# A helix-and-strand minibinder against a U2A'/phosphoprotein 32 family A domain protein

The starting design is a 74-residue minibinder that lays its first helix and fourth strand against a U2A'/phosphoprotein 32 family A C-terminal domain-containing protein from Rhabditomorpha. The target sequence may represent just one domain.

Target: MLCYVKEYDMVRLTVELIDNAPQFINTVRERELNLRGYKIPVIENMGVTRDQFDVIDLTDNDVKRLDNLPLLKRLHTLYLHNNRVQ

Starting binder: DNDLDDEAIFEAILKDGKVPGKVRGKLGEENEVFKALHDVIVSGKPDPKFEIEILDPEALKDVVAIRIIRRKKQ

A model of the two together, with the target as the first chain:
């Protein structure tokens, strides 16, 4: 079955997903949000992070555009490994 | 928060840590700066509104991270 729902190839970056994603202090003492591996196609809803993260990791998603990023004064690194920026 | 400059450098980062391009922008303009960096990455067309430095245009397609560098106010 490749007949999806069918946007079932897509996982929206919802408030719930962000709130439930792993949050931790990484090896260089920075606050990190782990959004790896969800097949997210569109960056959205990043305001719910409330500017609490130094690092946001979007590795292994399907992000195509660097868009919809609000004012995040604390953020200094956004990982985009294995995405589809076009 | 009143300790940080309103200006920041947005660096596109390769897997090996090299910086093929960067954009100087202001906090509060992050979405526009990311769009400008995106457009340079995919089209090679720098927006004259932004200070954009392209050091290796062929490497821009291999960008794996964006780093944002800010300075404290004096």

Binder helix residues E30, N31, F34, K35 and H38 follow the target loop from R65 to L71, while binder V42 reaches target V85 and Q86. On the strand, binder V64, I66 and I68 make backbone hydrogen bonds along target H76 to H81. All structures and outcomes here are computed, with no experimental test behind them.

Each step makes substitutions in the binder and is compared with the parent, the best design up to that point.

## The two binding elements

Step 1 combines F34T in the helix with A65M and R67L in the strand, and ranks lower. Binder F34 lies against target L66 and L69, A65 sits on target Y79, and R67 only grazes target H76 and T77. The variant has no reliable placement. Threonine may cover the leucines poorly, or methionine may crowd the tyrosine, but the effects cannot be separated.

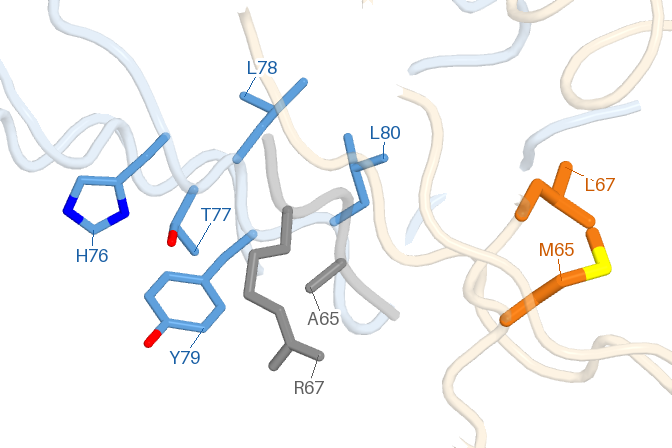
A65M and R67L, overlaid on the parent's pose near target H76 to L80, with old side chains gray, new ones orange and target residues blue. Dashes in these pictures mark polar contacts in a single prediction; the discussion ignores those that don't recur across predictions.

In step 2, E30R in the helix with V64L and R67M in the strand is predicted to be deleterious. Binder E30 rests on target L71, and V64 bonds to the backbone of target L80 and H81. No dependable pose remains. Leucine lacks the β-branching that suits valine to strands, which is one possible cause among the three changes.

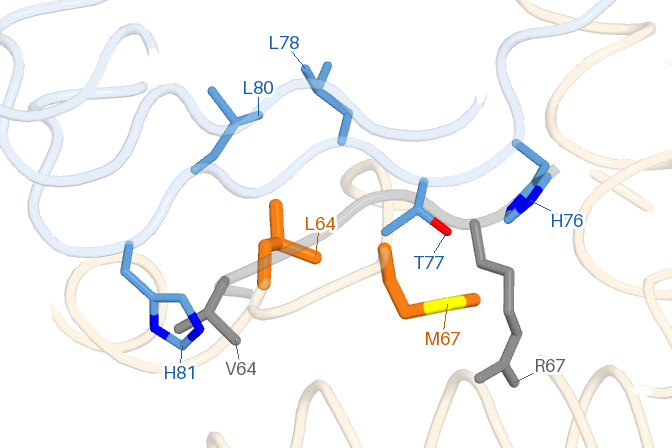
V64L and R67M beside target H76, T77, L80 and H81.

Step 3, I66T in mid-strand, is computed to be unfavorable. Binder I66 pairs with the backbone of target L78, whereas the variant's position is uncertain. Threonine keeps both the backbone groups and the branching, so the likely problem is a smaller, polar side chain among the target's leucines.

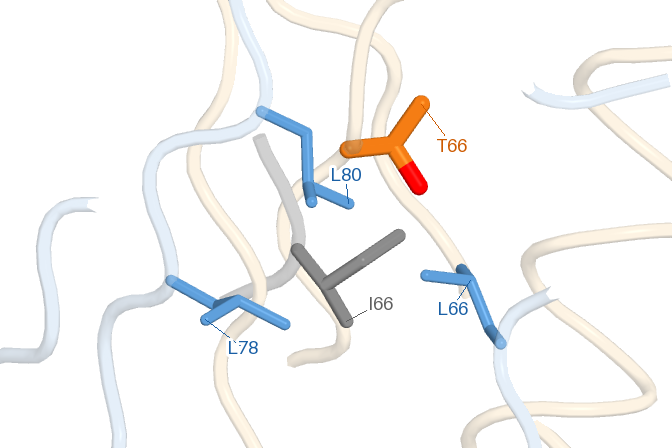
I66T near target L66, L78 and L80.

## The helix face and the target loop

Step 4 introduces L27N in a loop, F34L in the helix and R67K in the strand, and ranks much higher. Binder L34 keeps the contacts with target L66 and L69 and adds target D67. Binder N27 gives up a faint contact with target L71, and K67 stays peripheral. Elsewhere, binder I66 now meets target L80, and binder R70 hydrogen-bonds to the target L72 backbone. Replacing a rigid ring with leucine may let both elements seat more closely, although its contribution is not isolated. All three substitutions enter the parent.

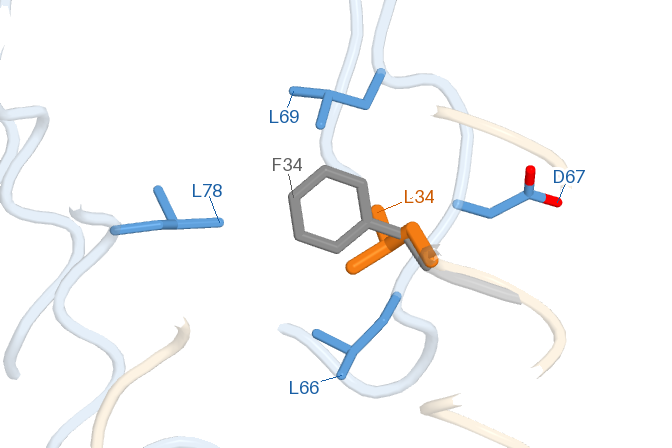
F34L among target L66, D67, L69 and L78.

Step 5, with H38S in the helix, V63I in a loop and K67I in the strand, is predicted to be strongly damaging, and the binder loses its defined placement. Binder H38 lies against target R65 and L66 and hydrogen-bonds to the L66 backbone, which serine is probably too short to reach. Binder V63 and K67 make little or no target contact, though changing them could affect the fold.

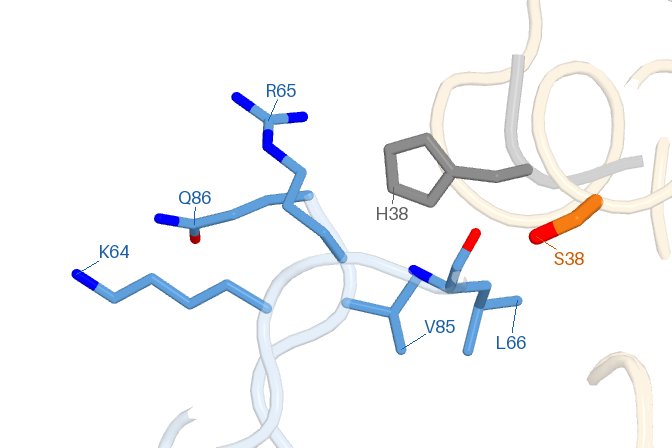
H38S overlaid on the parent's pose, near target K64, R65 and L66.

E30D in the helix, step 6, is predicted to be beneficial and is carried forward. Aspartate keeps the charge on a shorter, less flexible side chain. Both residues rest on target L71, so the contacts do not explain the gain.

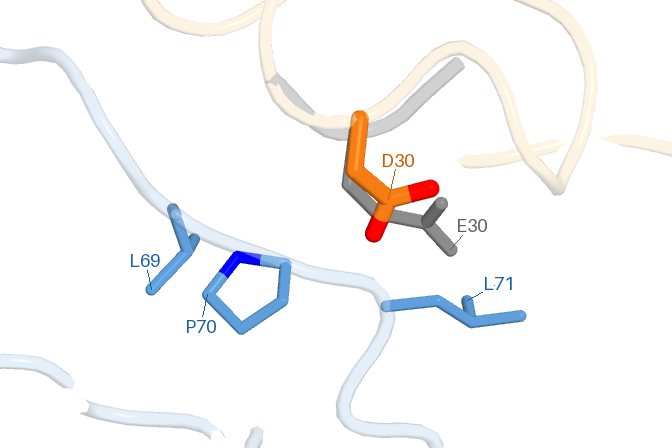
E30D beside target L69, P70 and L71.

Step 7 joins the helix substitutions K35L and V42E to K67L in the strand, and ranks far lower, with no trustworthy pose. Binder K35 lies against target D67, and V42 against target V85 and Q86. The variant removes a positive charge beside an acid and places a negative one at a partly nonpolar contact. Either could be costly, as could the peripheral change at binder position 67.

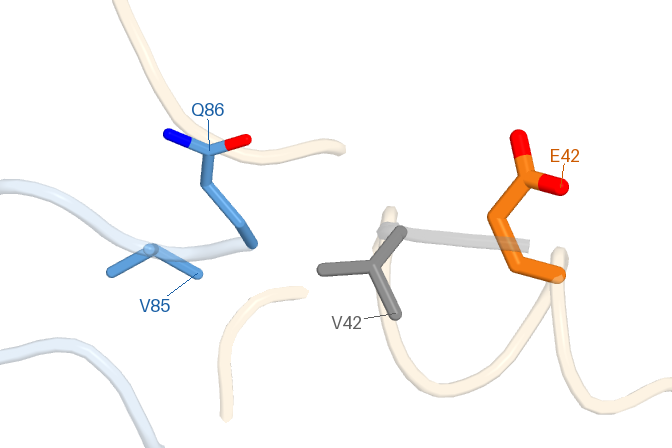
V42E overlaid on the parent's pose, next to target V85 and Q86.

Step 8 is H38F alone, which is predicted to be harmful. The phenyl ring spreads over target V63 to L66 and L80, but cannot make histidine's hydrogen bonds to target R65 and the L66 backbone. The binder shifts. Its N31 trades hydrogen bonds with target D67 and the N68 backbone for one with the P70 backbone, and its F10 leaves target L69. Broader nonpolar contact apparently does not repay the disturbed polar network.

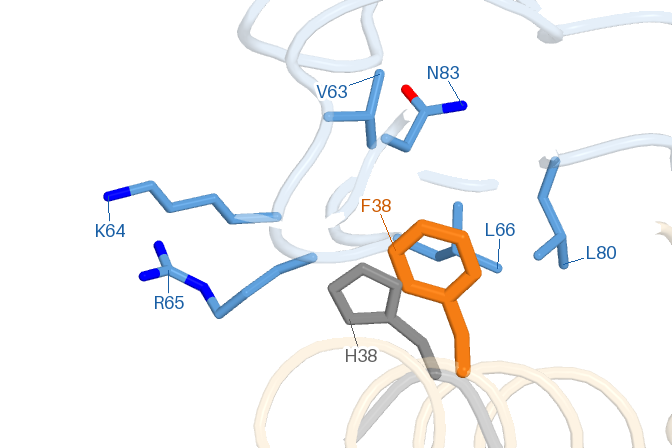
H38F near target V63, K64, R65, L66 and L80, with the old binder overlaid on the new pose.

In step 9, G28M in a loop, H38D in the helix and K67R in the strand are together computed to be unfavorable. Binder D38 retains a hydrogen bond to the target L66 backbone and forms salt bridges with target R65 and R84, but sits near the like-charged target D67. Binder D39 pairs with target R65, while binder K35 pairs with target D67 yet approaches the positive R65. Binder M28 and R67 offer little contact. As in step 8, binder N31 loses its bonds to target D67 and N68, and F10 leaves target L69. These losses and the repulsions may outweigh the new ion pairs.

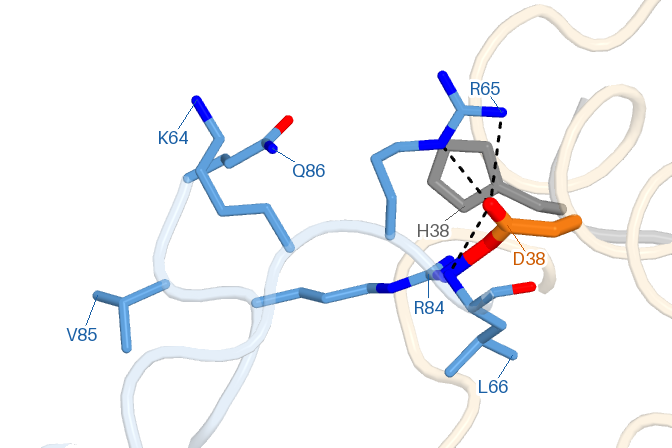
H38D near target R65, L66 and R84.

## The strand edge and its surroundings

Step 10 changes the strand with V64Y, A65H and R70V, and is predicted to be highly deleterious. Rings replace compact side chains beside target H81 and Y79. Valine also removes the long arginine that lies along target K73 and bonds to the target L72 backbone. The model finds no settled arrangement, and either crowding or lost contact could be responsible.

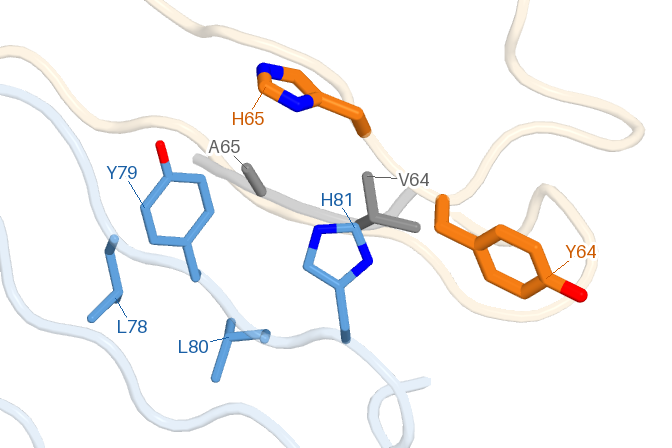
V64Y and A65H beside target L78 to H81.

Step 11, D3L near the N-terminus with I66V and I68M in the strand, also ranks far lower. Leucine cannot keep the salt bridge from binder D3 to target K73. Valine shortens the side chain that meets target L66 and L80, and flexible methionine replaces the branched one on target L75 and H76. The pose becomes uncertain, with no single cause identifiable.

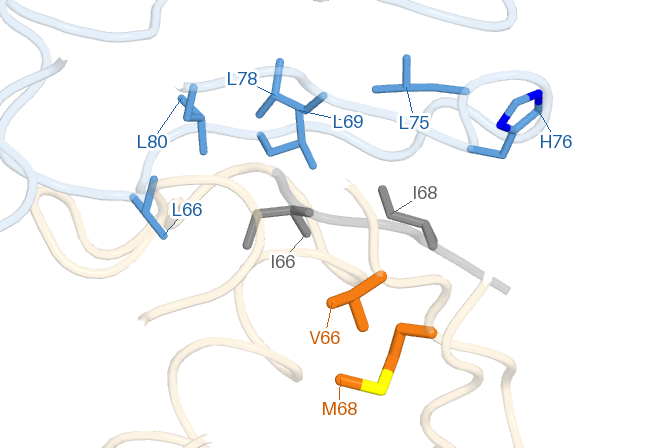
I66V and I68M overlaid on the parent's pose, near target L66, L75, H76 and L80.

The loop substitution N27H, step 12, is predicted to be neutral, and the parent keeps N27. Histidine rests against target L71 and K73, which asparagine only brushes. Extra contact at this rim seems to be worth little.

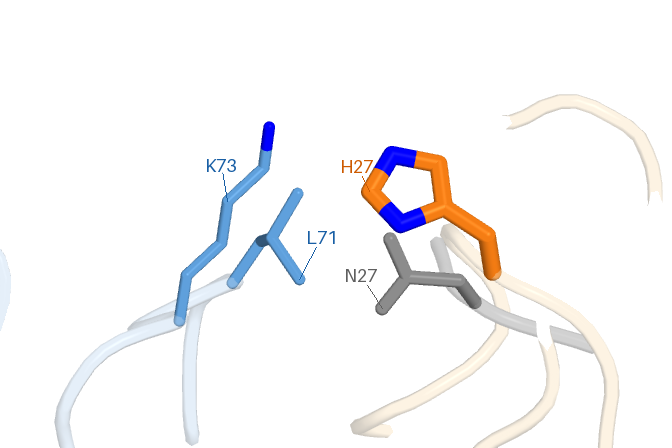
N27H beside target L71 and K73.

Step 13 makes A65H alone in the strand, which is computed to be very unfavorable. Binder A65 presents only a methyl group to target Y79, and with histidine the binder has no clear placement. The ring probably crowds the tyrosine and hinders strand pairing. This substitution could by itself account for step 10.

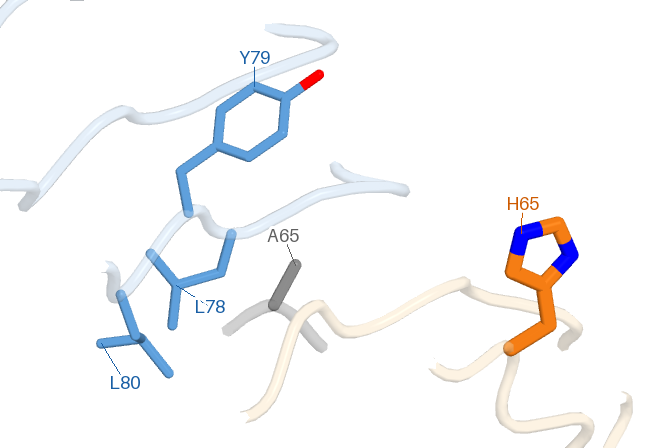
A65H overlaid on the parent's pose, against target L78, Y79 and L80.

I68Q in the strand, step 14, is predicted to be severely damaging. Binder I68 lies on target L75 and H76 and pairs with the H76 backbone, while the variant cannot be placed reliably. Glutamine is polar and unbranched, so it plausibly weakens both the nonpolar contact and the strand.

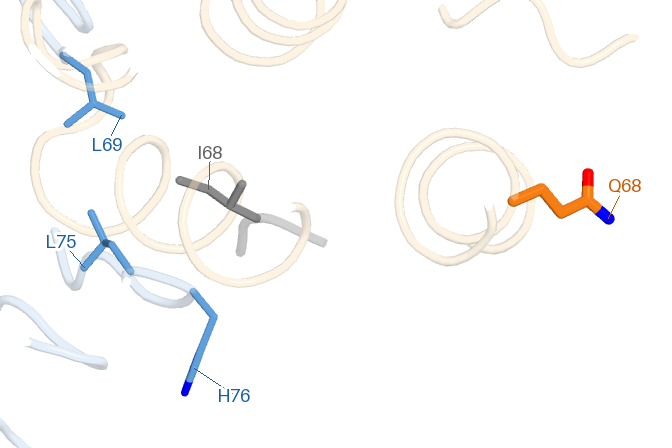
I68Q overlaid on the parent's pose, near target L69, L75 and H76.

Step 15 brings D3S near the N-terminus, D30N in the helix and V64I in the strand, and is predicted to be advantageous. Binder S3 replaces the salt bridge to target K73 with a hydrogen bond. Binder N30 stays on target L71 and adds hydrogen bonds to the target L69 and P70 backbone, plausibly because its amide can donate where aspartate cannot. Binder I64 preserves β-branching and valine's contacts with target L80 and H81. Binder N27 also settles onto target L71, while F10, N31 and R70 lose contacts with target L69, N68 and L72, respectively. The gain belongs to the combination, which becomes the parent.

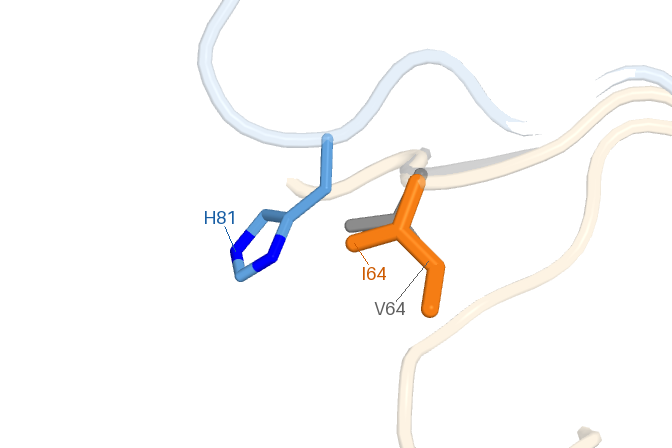
V64I beside target H81.

In step 16, L34K and V42N in the helix with K67R in the strand rank much lower and leave no credible pose. Lysine puts a charge where binder L34 meets target L66 and L69, a probable cost despite the nearby target D67. Asparagine makes the contact with target V85 and Q86 more polar, while binder position 67 only skims target H76 in the parent.

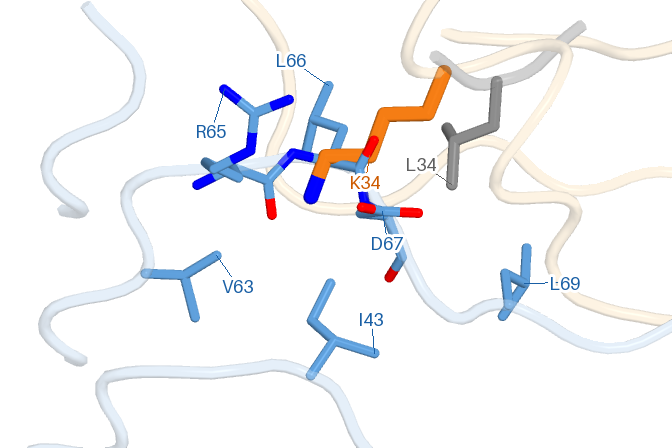
L34K overlaid on the parent's pose, among target R65, L66, D67 and L69.

Step 17 combines S3V near the N-terminus with I64L and A65G in the strand, and is predicted to be very harmful. Valine cannot make serine's hydrogen bond to target K73, leucine gives up β-branching beside target H81, and glycine removes the methyl group on target Y79. The placement is again unresolved, perhaps because the strand becomes less ordered.

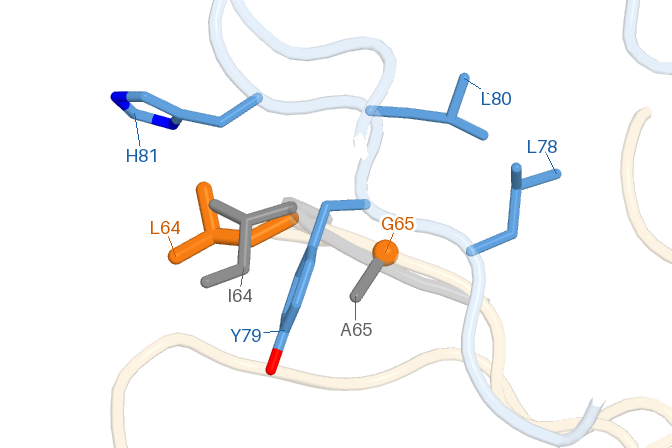
I64L and A65G beside target L78 to H81.

## The interface as a whole

The best design comes from step 15 and carries D3S, L27N, E30N, F34L, V64I and R67K. It ranks far above the start, with a well-defined predicted interface.

Final binder: DNSLDDEAIFEAILKDGKVPGKVRGKNGENNEVLKALHDVIVSGKPDPKFEIEILDPEALKDVIAIKIIRRKKQ

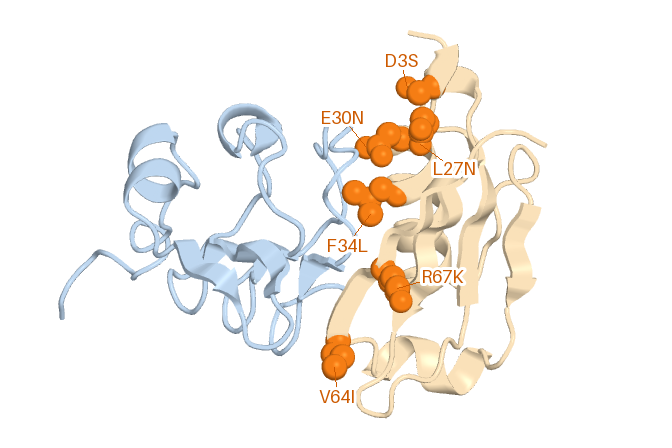
The final complex, with the target pale blue, the binder pale orange and side chains that differ from the start as orange spheres.

On the binder strand, the predictions favor backbone pairing with target H76 to H81, supported by β-branched nonpolar residues at 64, 66 and 68, all isoleucine in the best design. Position 65 suits alanine against target Y79. Single substitutions argue against a polar residue at 66 or 68 and a ring at 65.

On the binder helix, they favor leucine at 34 against target L66 and L69, histidine at 38 to bond with the target L66 backbone, and asparagines at 30 and 31 to hydrogen-bond along target D67 to P70. Binder K35, V42, R70 and a polar residue at 3 complete the interface. Apart from position 38, these helix and rim preferences rest mainly on combined substitutions or retained contacts. The predictions discourage adding bulk or salt bridges at the expense of the hydrogen bonds along the target loop.